# Designing an antibody against the N-terminal surface of a Fibrobacter dehydratase

The surface in question lies near the N-terminus of 3-hydroxyacyl-[acyl-carrier-protein] dehydratase from Fibrobacter sp. It comprises a loop, the helix after it and a nearby strand, mixing hydrophobic and charged side chains. The binder covering it is an antibody Fv. Every structure and outcome here reflects a computed view of the interface, not a lab measurement.

Target: MAKKIIYDLSDILELLPHREPFLFVDNIIEFKPNKKIVATRYLRHDEPHFKGHFPSEPIMPGVLMTDALAQTSGLLWGFTKKETKGTSDDQECSIFYLASDQMKFMKPVNPGMTLILESVFLESFGALYKYKVAAFVNNITVAKGFITLAIQKQEGK

Starting Fv: VH: QVQLQESGPGLVKPSETLSLTCTVSGFSIKYAYLSWIRQPPGKGLEWIGYIYYRGKTNFHSPLKSRVTISVDTSKNQFSLKLSSVTAADTAVYYCAKILVIKPSQGKKTFSIRYWGQGTLVTVSS VL: DIQMTQSPSSLSASVGDRVTITCRASENIDDYLAWYQQKQGKAPKLLLYAVPYEGDGVPSRFSGSGSGTDYTLTISSLQPEDFATYFCQHADDSSQTFGQGTKLEIK

The two are predicted to dock like this:
Amino acid sequence: MAKKIIYDLSDILELLPHREPFLFVDNIIEFKPNKKIVATRYLRHDEPHFKGHFPSEPIMPGVLMTDALAQTSGLLWGFTKKETKGTSDDQECSIFYLASDQMKFMKPVNPGMTLILESVFLESFGALYKYKVAAFVNNITVAKGFITLAIQKQEGK
Amino acid sequence: QVQLQESGPGLVKPSETLSLTCTVSGFSIKYAYLSWIRQPPGKGLEWIGYIYYRGKTNFHSPLKSRVTISVDTSKNQFSLKLSSVTAADTAVYYCAKILVIKPSQGKKTFSIRYWGQGTLVTVSS
Amino acid sequence: DIQMTQSPSSLSASVGDRVTITCRASENIDDYLAWYQQKQGKAPKLLLYAVPYEGDGVPSRFSGSGSGTDYTLTISSLQPEDFATYFCQHADDSSQTFGQGTKLEIK
């Protein structure tokens, strides 16, 4: 059982460029630098995608669950960097792109449920970072797989 | 680590403006929820107000007409001004970082994980 | 605004005692309540919040319970360092209210 919020919304907003309606991480409840992060995400009934997916039975789209896990993985990277560089340099957010994923979706997930989002760092090659990811509802795995992020500093192009 | 420190005059004359600054370190205040709380000597805690991203504020209703809270992100500082003070405004003043979480049901709840040391401000002629 | 009423206002207890402090909200607050410890001359310290979360370095002898409008802080075996004033708080983006405090004195 989680006993402590490790990072809150303000910490998350500092590291991720994502904002509503495309921010899919609520709180961080576990963090091991360069190893593991665990986040939470409550699925509201009023989220825009539930109107279309599906009108008679709202179900969290697999592609959005993948992006929630990608955002969680990006936070593992970002909080790890913050631990090594300090917090005084807040003018930069890293941009990350989902470079690839390999996902399996095992159970439908509905509004009113809370996702537990887990990401474990596996390896990196240059700017590519690979993570083993899983999502849970009530301790039951609802999705799992692998995500590779391409991470770069946010600068003008 | 996260630290907050109040600074400002410890003595303010009645009818003047109480002005305090909080200097923070260990986090960026740009996205933080930042609060002022006060405690009259020997009494309980009274929330004054908070400020949040892009200058959004919320103030304790009885104090609202006298309170200004502002943020200087370049200095990692935020401030309190309380106008037209009386002896009733004598208190220890704390600045704080609000912990904002979304437990079950997705509503935000606030608690205060990080407090400044507090600074006594006496209102006296 | 939601009002928070603590009980008792003060109490005396001995080291090793089980101590219970209650907090009542004027309306249902859905477990969104925090407890703070304040030692003389110091800032408050967050003990428990938004059930079941704990503050930094909080000993296991501190526990919270309750639901709806009625909440309880329990210290299972009182230690000398637990001599302090305790506050409950409910807060969200529209309402932020502390209880009046409970002063715990050690005999």

H: and L: mark the antibody's heavy and light chains, and unprefixed residues belong to the target. Numbering is sequential along each chain. Each round mutates the best design so far, called the reference, and is compared with it.

## 1. H:Y52D

H:Y52 sits in CDR-H2 and has no consistent contact with the target. Aspartate here is predicted to favor binding, and the mutant becomes the reference.

H:D52 makes no lasting contact either, but neighboring H:Y53 now rests against L13. The benefit may be indirect, with the smaller residue letting its neighbor settle onto the helix.

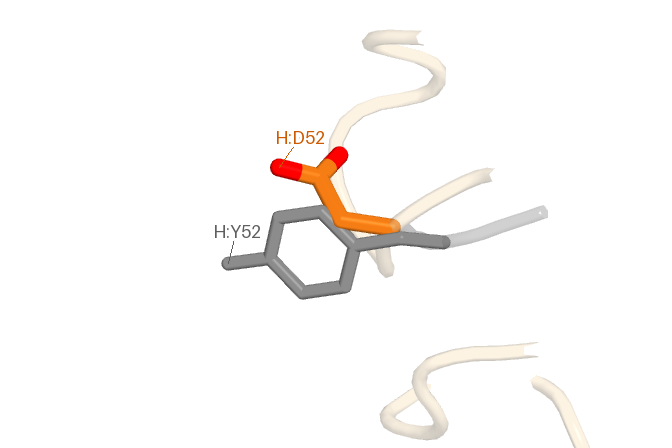
H:Y52D has no target residue close enough to draw; close-ups show old side chains in gray, new ones in orange and target residues in blue. In every panel, a dashed line is a polar contact in that particular model; the text goes by what most predictions agree on, which may be fewer bonds.

## 2. H:I98K/H:V100K

In CDR-H3, H:I98 only grazes D8, while H:V100 packs against L9 and uses its backbone to hydrogen-bond with D8 and the L9 main chain. With these mutations, the modelled interaction is severely undermined, so the reference stays.

H:K100 still touches L9 but loses those hydrogen bonds, and H:K98 finds no stable partner. New salt bridges from H:K97 and H:R113 to D8 do not compensate. The added lysines probably disturb how the loop lies against the target.

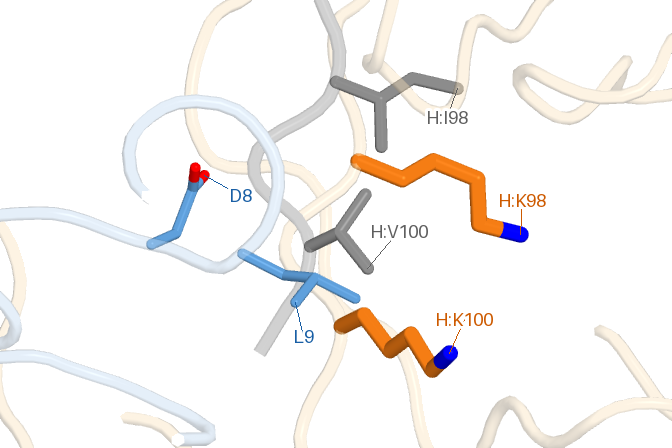
H:I98K/H:V100K is shown with target D8 and L9.

## 3. H:L99R/H:S104D/L:E54L

In CDR-H3, H:L99 lies against D8 and H:S104 brushes Y42 and T114. In CDR-L2, L:E54 shares a main-chain hydrogen bond with K3. The predicted consequence is strengthened binding, and all three mutations carry forward.

The pose shifts. H:R99 and H:I101 contact D8, H:K97 forms a salt bridge with it, and H:Q105 reaches Y42. Neither H:D104 nor L:L54 holds a contact, and some backbone hydrogen bonds disappear. Extra positive charge beside acidic D8 plausibly helps, though this round cannot separate the mutations.

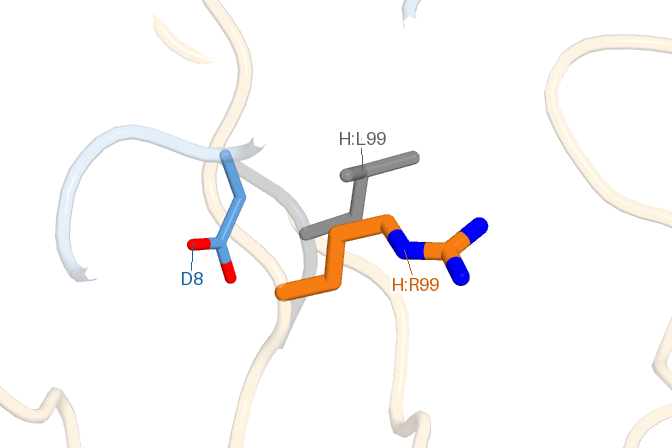
H:L99R is shown beside target D8.

## 4. L:Y53E

L:Y53, in CDR-L2, hydrogen-bonds to the K3 backbone and leans on K4. Glutamate in this part of the binding region is predicted to disfavor binding and is dropped.

L:E53 keeps the K4 contact but not the hydrogen bond, and forms no salt bridge with either lysine. CDR-H3 also loses the H:K97 salt bridge to D8, the H:V100 main-chain bond to L9 and the H:I101 packing on D8. The cost may therefore lie partly in these central contacts.

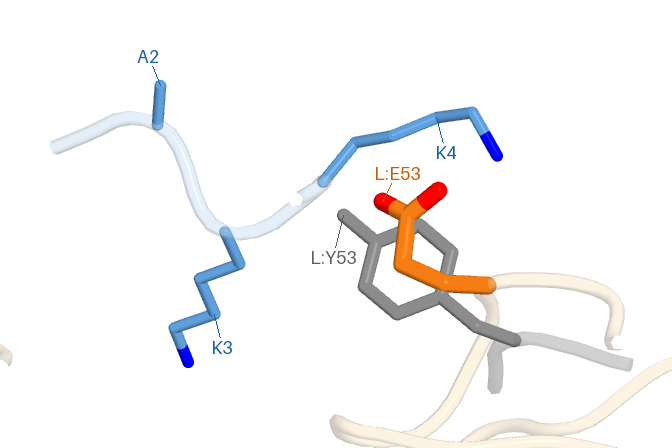
L:Y53E is shown with target A2, K3 and K4.

## 5. H:Y33R/H:D104T

H:Y33 in CDR-H1 rests on L9, whereas H:D104 has no regular partner. Due to this pair, the computed interaction is greatly undermined, and the reference stands.

The antibody cannot be placed reliably, so there are no new contacts to interpret. Putting a charge beside hydrophobic L9 is a reasonable suspect, but an unproven one.

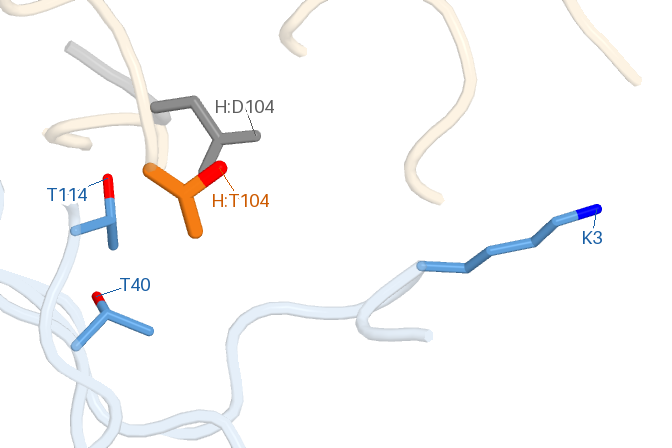
H:D104T is shown with target K3, T40 and T114.

## 6. H:V100Y/H:D104E/H:G106V

Within CDR-H3, H:V100 holds L9 through packing and a main-chain bond, H:D104 remains unengaged, and H:G106 skims D26 and Y42. The expected consequence is much weaker binding, so none of these is kept.

In a shifted pose, H:Y100 touches L9 and bonds through its backbone to D8, but the L9 main-chain bond is gone. H:E104 only grazes K3, Y42 and T114, and H:V106 has no firm contact. Tyrosine may be too bulky at H:100, although the other mutations could contribute.

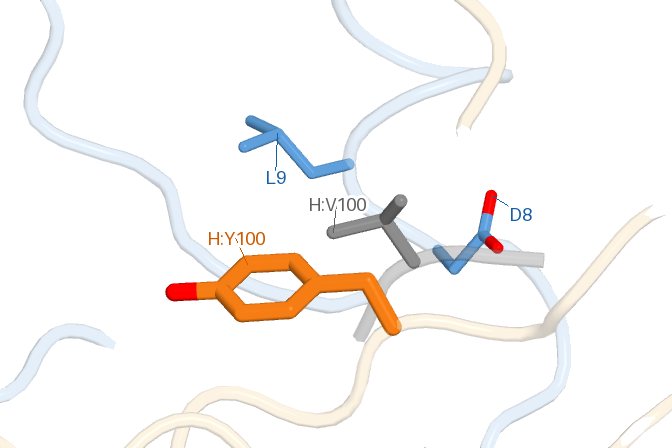
H:V100Y is shown with target D8 and L9.

## 7. H:Y31D/H:V100W

H:Y31 in CDR-H1 covers L13 and E14 on the helix and bonds through its backbone to S10. H:V100 sits against L9. These mutations are predicted to disfavor binding strongly, and both are discarded.

No dependable pose emerges, so contacts cannot explain the result. Chemically, aspartate could repel E14 and leave L13 uncovered, while tryptophan could crowd L9.

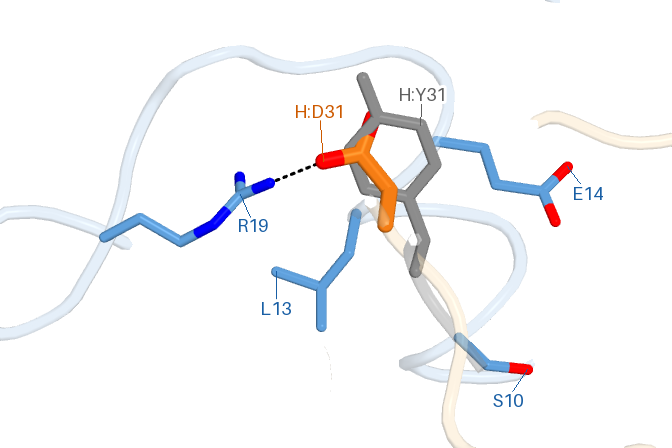
H:Y31D is shown with target S10, L13, E14 and R19.

## 8. H:Y33H/L:Y53W

H:Y33 contacts L9, and L:Y53 engages K4 and the K3 backbone. With both replaced, the predicted interaction is badly undermined, leaving the reference unchanged.

H:H33 hardly reaches L9. L:W53 lies along K3 and K4 and bonds to the A2 backbone, but the central D8 and L9 contacts lost in round 4 vanish again. Keeping a ring at each position is apparently not enough, though either mutation could be responsible.

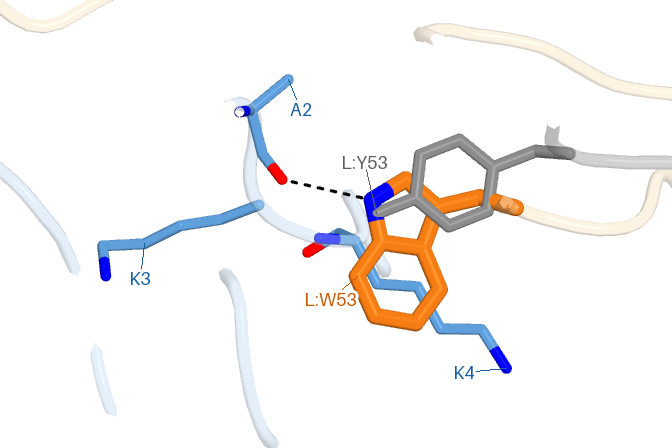
L:Y53W is shown with target A2, K3 and K4.

## 9. L:Y53Q

This time the tyrosine that meets K3 and K4 changes alone, to an uncharged amide. The modelled consequence is weakened binding, so tyrosine stays.

L:Q53 packs against both lysines without the K3 hydrogen bond, and the same central contacts drop out. Since glutamine and glutamate both fall short, negative charge alone is an unlikely explanation. Tyrosine's shape may help position the antibody.

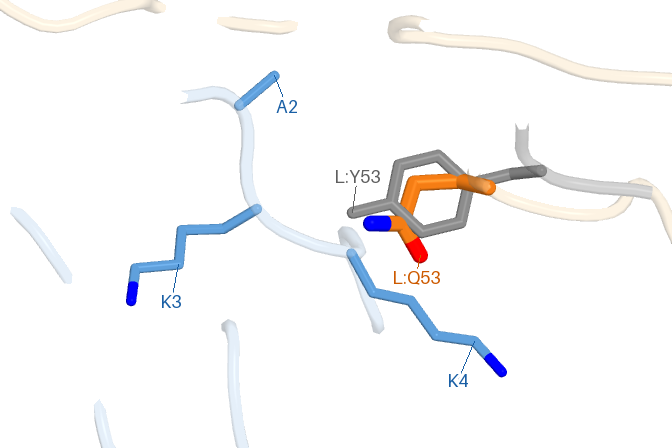
L:Y53Q is shown with target A2, K3 and K4.

## 10. H:A32Y

H:A32 in CDR-H1 makes only glancing contact with S10. Tyrosine here is predicted to disfavor binding and is not carried forward.

H:Y32 packs against S10, D11 and E14 and hydrogen-bonds to the acidic pair. However, the H:K97 salt bridge, the H:V100 bond to L9 and the H:I101 contact with D8 are lost. The larger side chain seems to gain local contacts at the expense of the CDR-H3 fit.

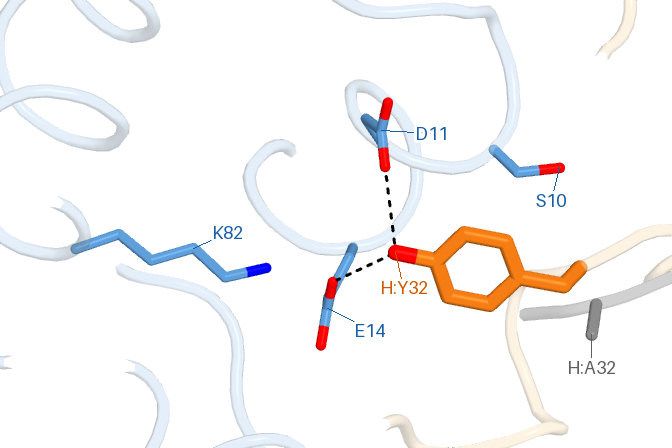
H:A32Y is shown with target S10, D11, E14 and K82.

## 11. H:I101V/H:K102Y

In CDR-H3, H:I101 touches I5 and D8. H:K102 lies against L9 and D26, with its backbone bonded to N27. Due to these mutations, the predicted interaction is reinforced, and the pair joins the reference.

H:V101 keeps its predecessor's partners, and H:Y102 retains D26 and N27. H:K97 gains a hydrogen bond to S10, and L:D56 a salt bridge to K4. Meanwhile, the H:Y31 bond to S10, the H:Y33 packing on L9 and the L:Y53 bond to K3 disappear, so these look dispensable here. The loop may sit more comfortably, but neither mutation can be credited alone.

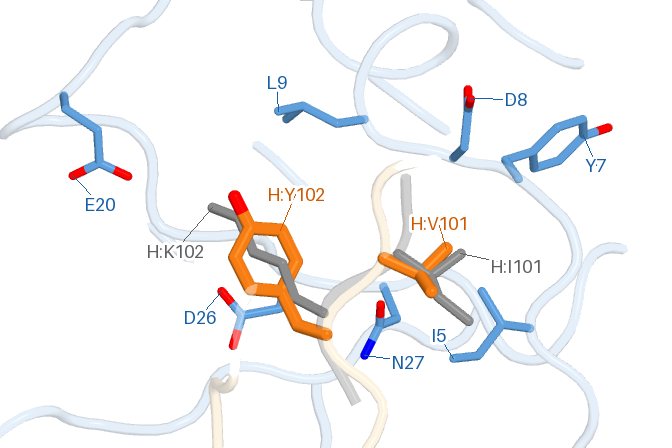
H:I101V/H:K102Y is shown with target I5, Y7, D8, L9, E20, D26 and N27.

## 12. H:Y102F

H:Y102 rests on D26 and bonds to N27 through its backbone, and phenylalanine removes only its hydroxyl. The computed consequence is roughly preserved binding, and the reference keeps tyrosine.

H:F102 maintains those contacts and also touches L9. This suggests that the hydroxyl contributes little.

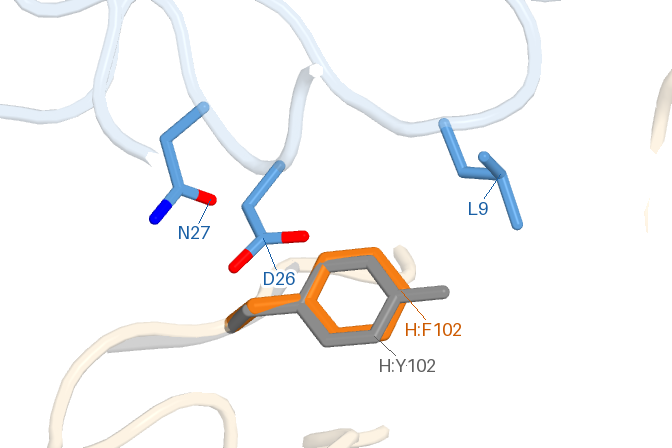
H:Y102F is shown with target L9, D26 and N27.

## 13. H:R99V

In the current reference, H:R99 packs against D8 and hydrogen-bonds to the I5 backbone. Valine at this CDR-H3 position is expected to disfavor binding, so arginine stays.

H:V99 still touches D8 but loses the I5 bond. Arginine probably suits the site because it combines reach, hydrogen-bond donors and positive charge near an aspartate. The original leucine also lacks the donors and charge, which fits round 3.

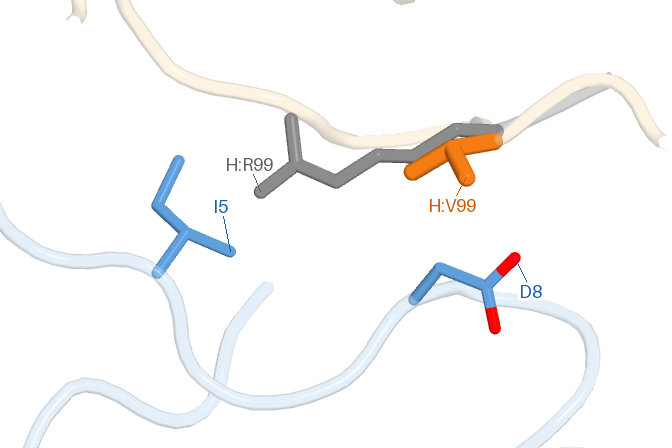
H:R99V is shown with target I5 and D8.

## 14. H:V100L/H:Y102F

H:V100 packs and pairs backbones with L9, while H:Y102 meets D26 and N27. With this pair of mutations, the modelled interaction is undermined, and the reference holds.

H:L100 preserves valine's contacts, and H:F102 behaves as in round 12. Because H:Y102F alone is about neutral, leucine is the likely cause. The contacts do not show why, though valine's compact, beta-branched shape may suit the loop better.

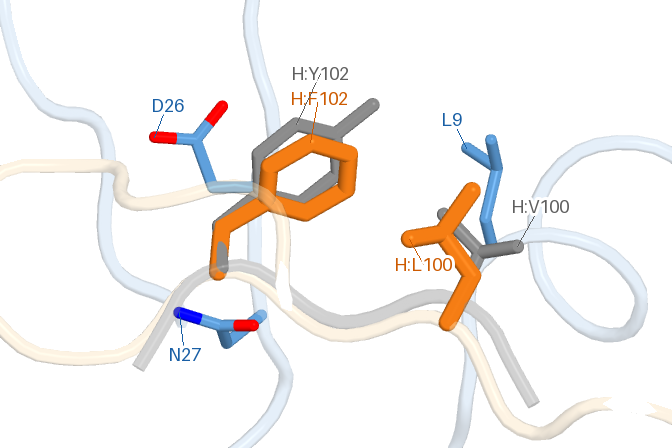
H:V100L/H:Y102F is shown with target L9, D26 and N27.

## 15. H:V100T/H:Y102N

Small polar residues replace both the valine against L9 and the ring against D26. The predicted consequence is sharply weakened binding, and neither is adopted.

H:T100 keeps the main-chain bond to L9 but no longer packs against it. H:N102 retains the D26 and N27 contacts. H:R113 gains salt bridges to D8 and D11, while L:D56 loses its bridge to K4. Threonine is shaped like valine, so hydrophobicity probably matters at H:100, although losing the H:102 ring may also hurt.

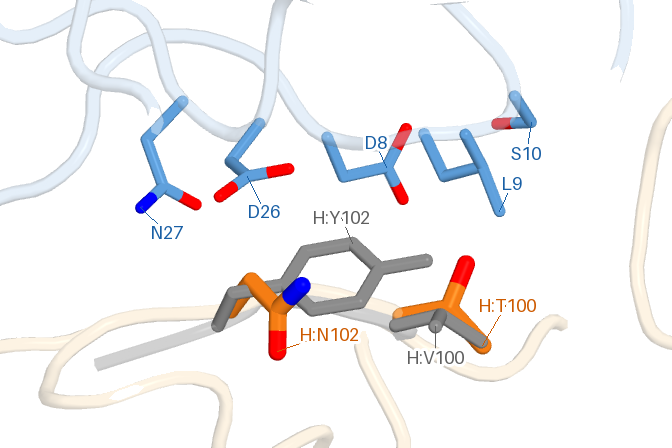
H:V100T/H:Y102N is shown with target D8, L9, S10, D26 and N27.

## 16. H:Y102F/H:Q105N

H:Y102 contacts D26 and N27, and H:Q105, farther along CDR-H3, leans on Y42. These mutations have an approximately neutral predicted influence on binding, so the reference is retained.

H:F102 again adds contact with L9, and H:N105 still reaches Y42. The shorter amide appears sufficient at this edge of the site.

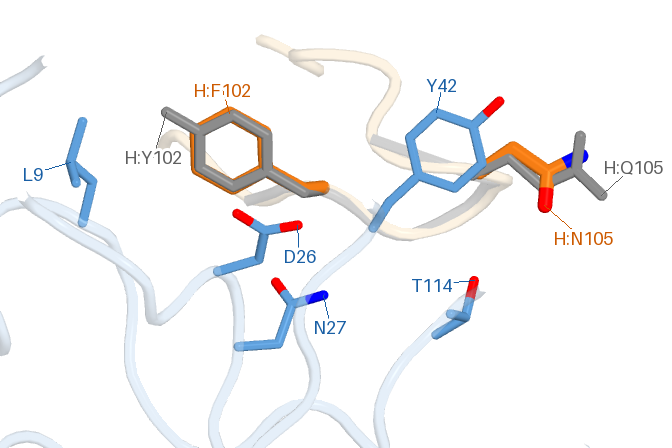
H:Y102F/H:Q105N is shown with target L9, D26, N27, Y42 and T114.

## What this target wants from a binder

The best design is the one from round 11, carrying H:Y52D/H:L99R/H:I101V/H:K102Y/H:S104D/L:E54L. It is predicted to bind far better than the starting Fv, and its interface is modelled with confidence.

Final Fv: VH: QVQLQESGPGLVKPSETLSLTCTVSGFSIKYAYLSWIRQPPGKGLEWIGYIDYRGKTNFHSPLKSRVTISVDTSKNQFSLKLSSVTAADTAVYYCAKIRVVYPDQGKKTFSIRYWGQGTLVTVSS VL: DIQMTQSPSSLSASVGDRVTITCRASENIDDYLAWYQQKQGKAPKLLLYAVPYLGDGVPSRFSGSGSGTDYTLTISSLQPEDFATYFCQHADDSSQTFGQGTKLEIK

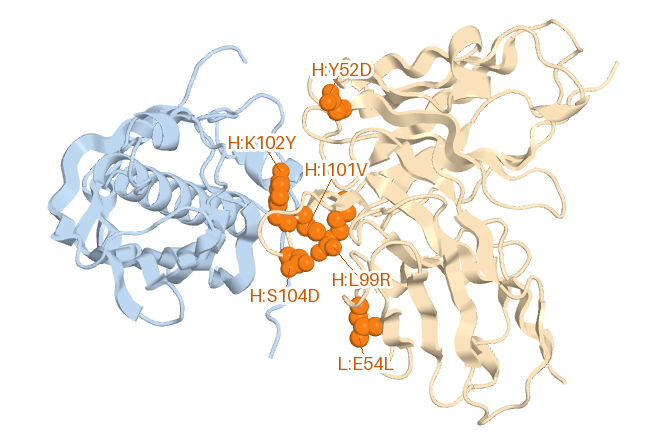
The final complex is shown with the target in pale blue, the binder in pale orange and side chains that differ from the start as orange spheres.

The predictions favor an interface centered on CDR-H3 lying against D8 and L9. Basic residues suit the D8 region: H:K97 makes a salt bridge to it and bonds to S10, while H:R99 reaches the I5 backbone. H:100 does best as a compact hydrophobic valine, pairing backbones with L9. Next to it, the favored combination is valine at H:101, against I5 and D8, and tyrosine or phenylalanine at H:102, against D26.

Around that center, the favored design places the rings of H:Y31 and H:Y53 on L13, either amide at H:105 on Y42, and acidic L:D56 against K4. Aspartate is preferred to tyrosine at H:52 despite making no steady contact.

The predictions argue against bulky, charged or polar replacements at H:100, although each is tested alongside other mutations. They also discourage a large ring at H:32 and the tested replacements of L:Y53 and, less certainly, H:Y31 and H:Y33. Above all, they disfavor adding peripheral contacts at the cost of the CDR-H3 fit on D8 and L9.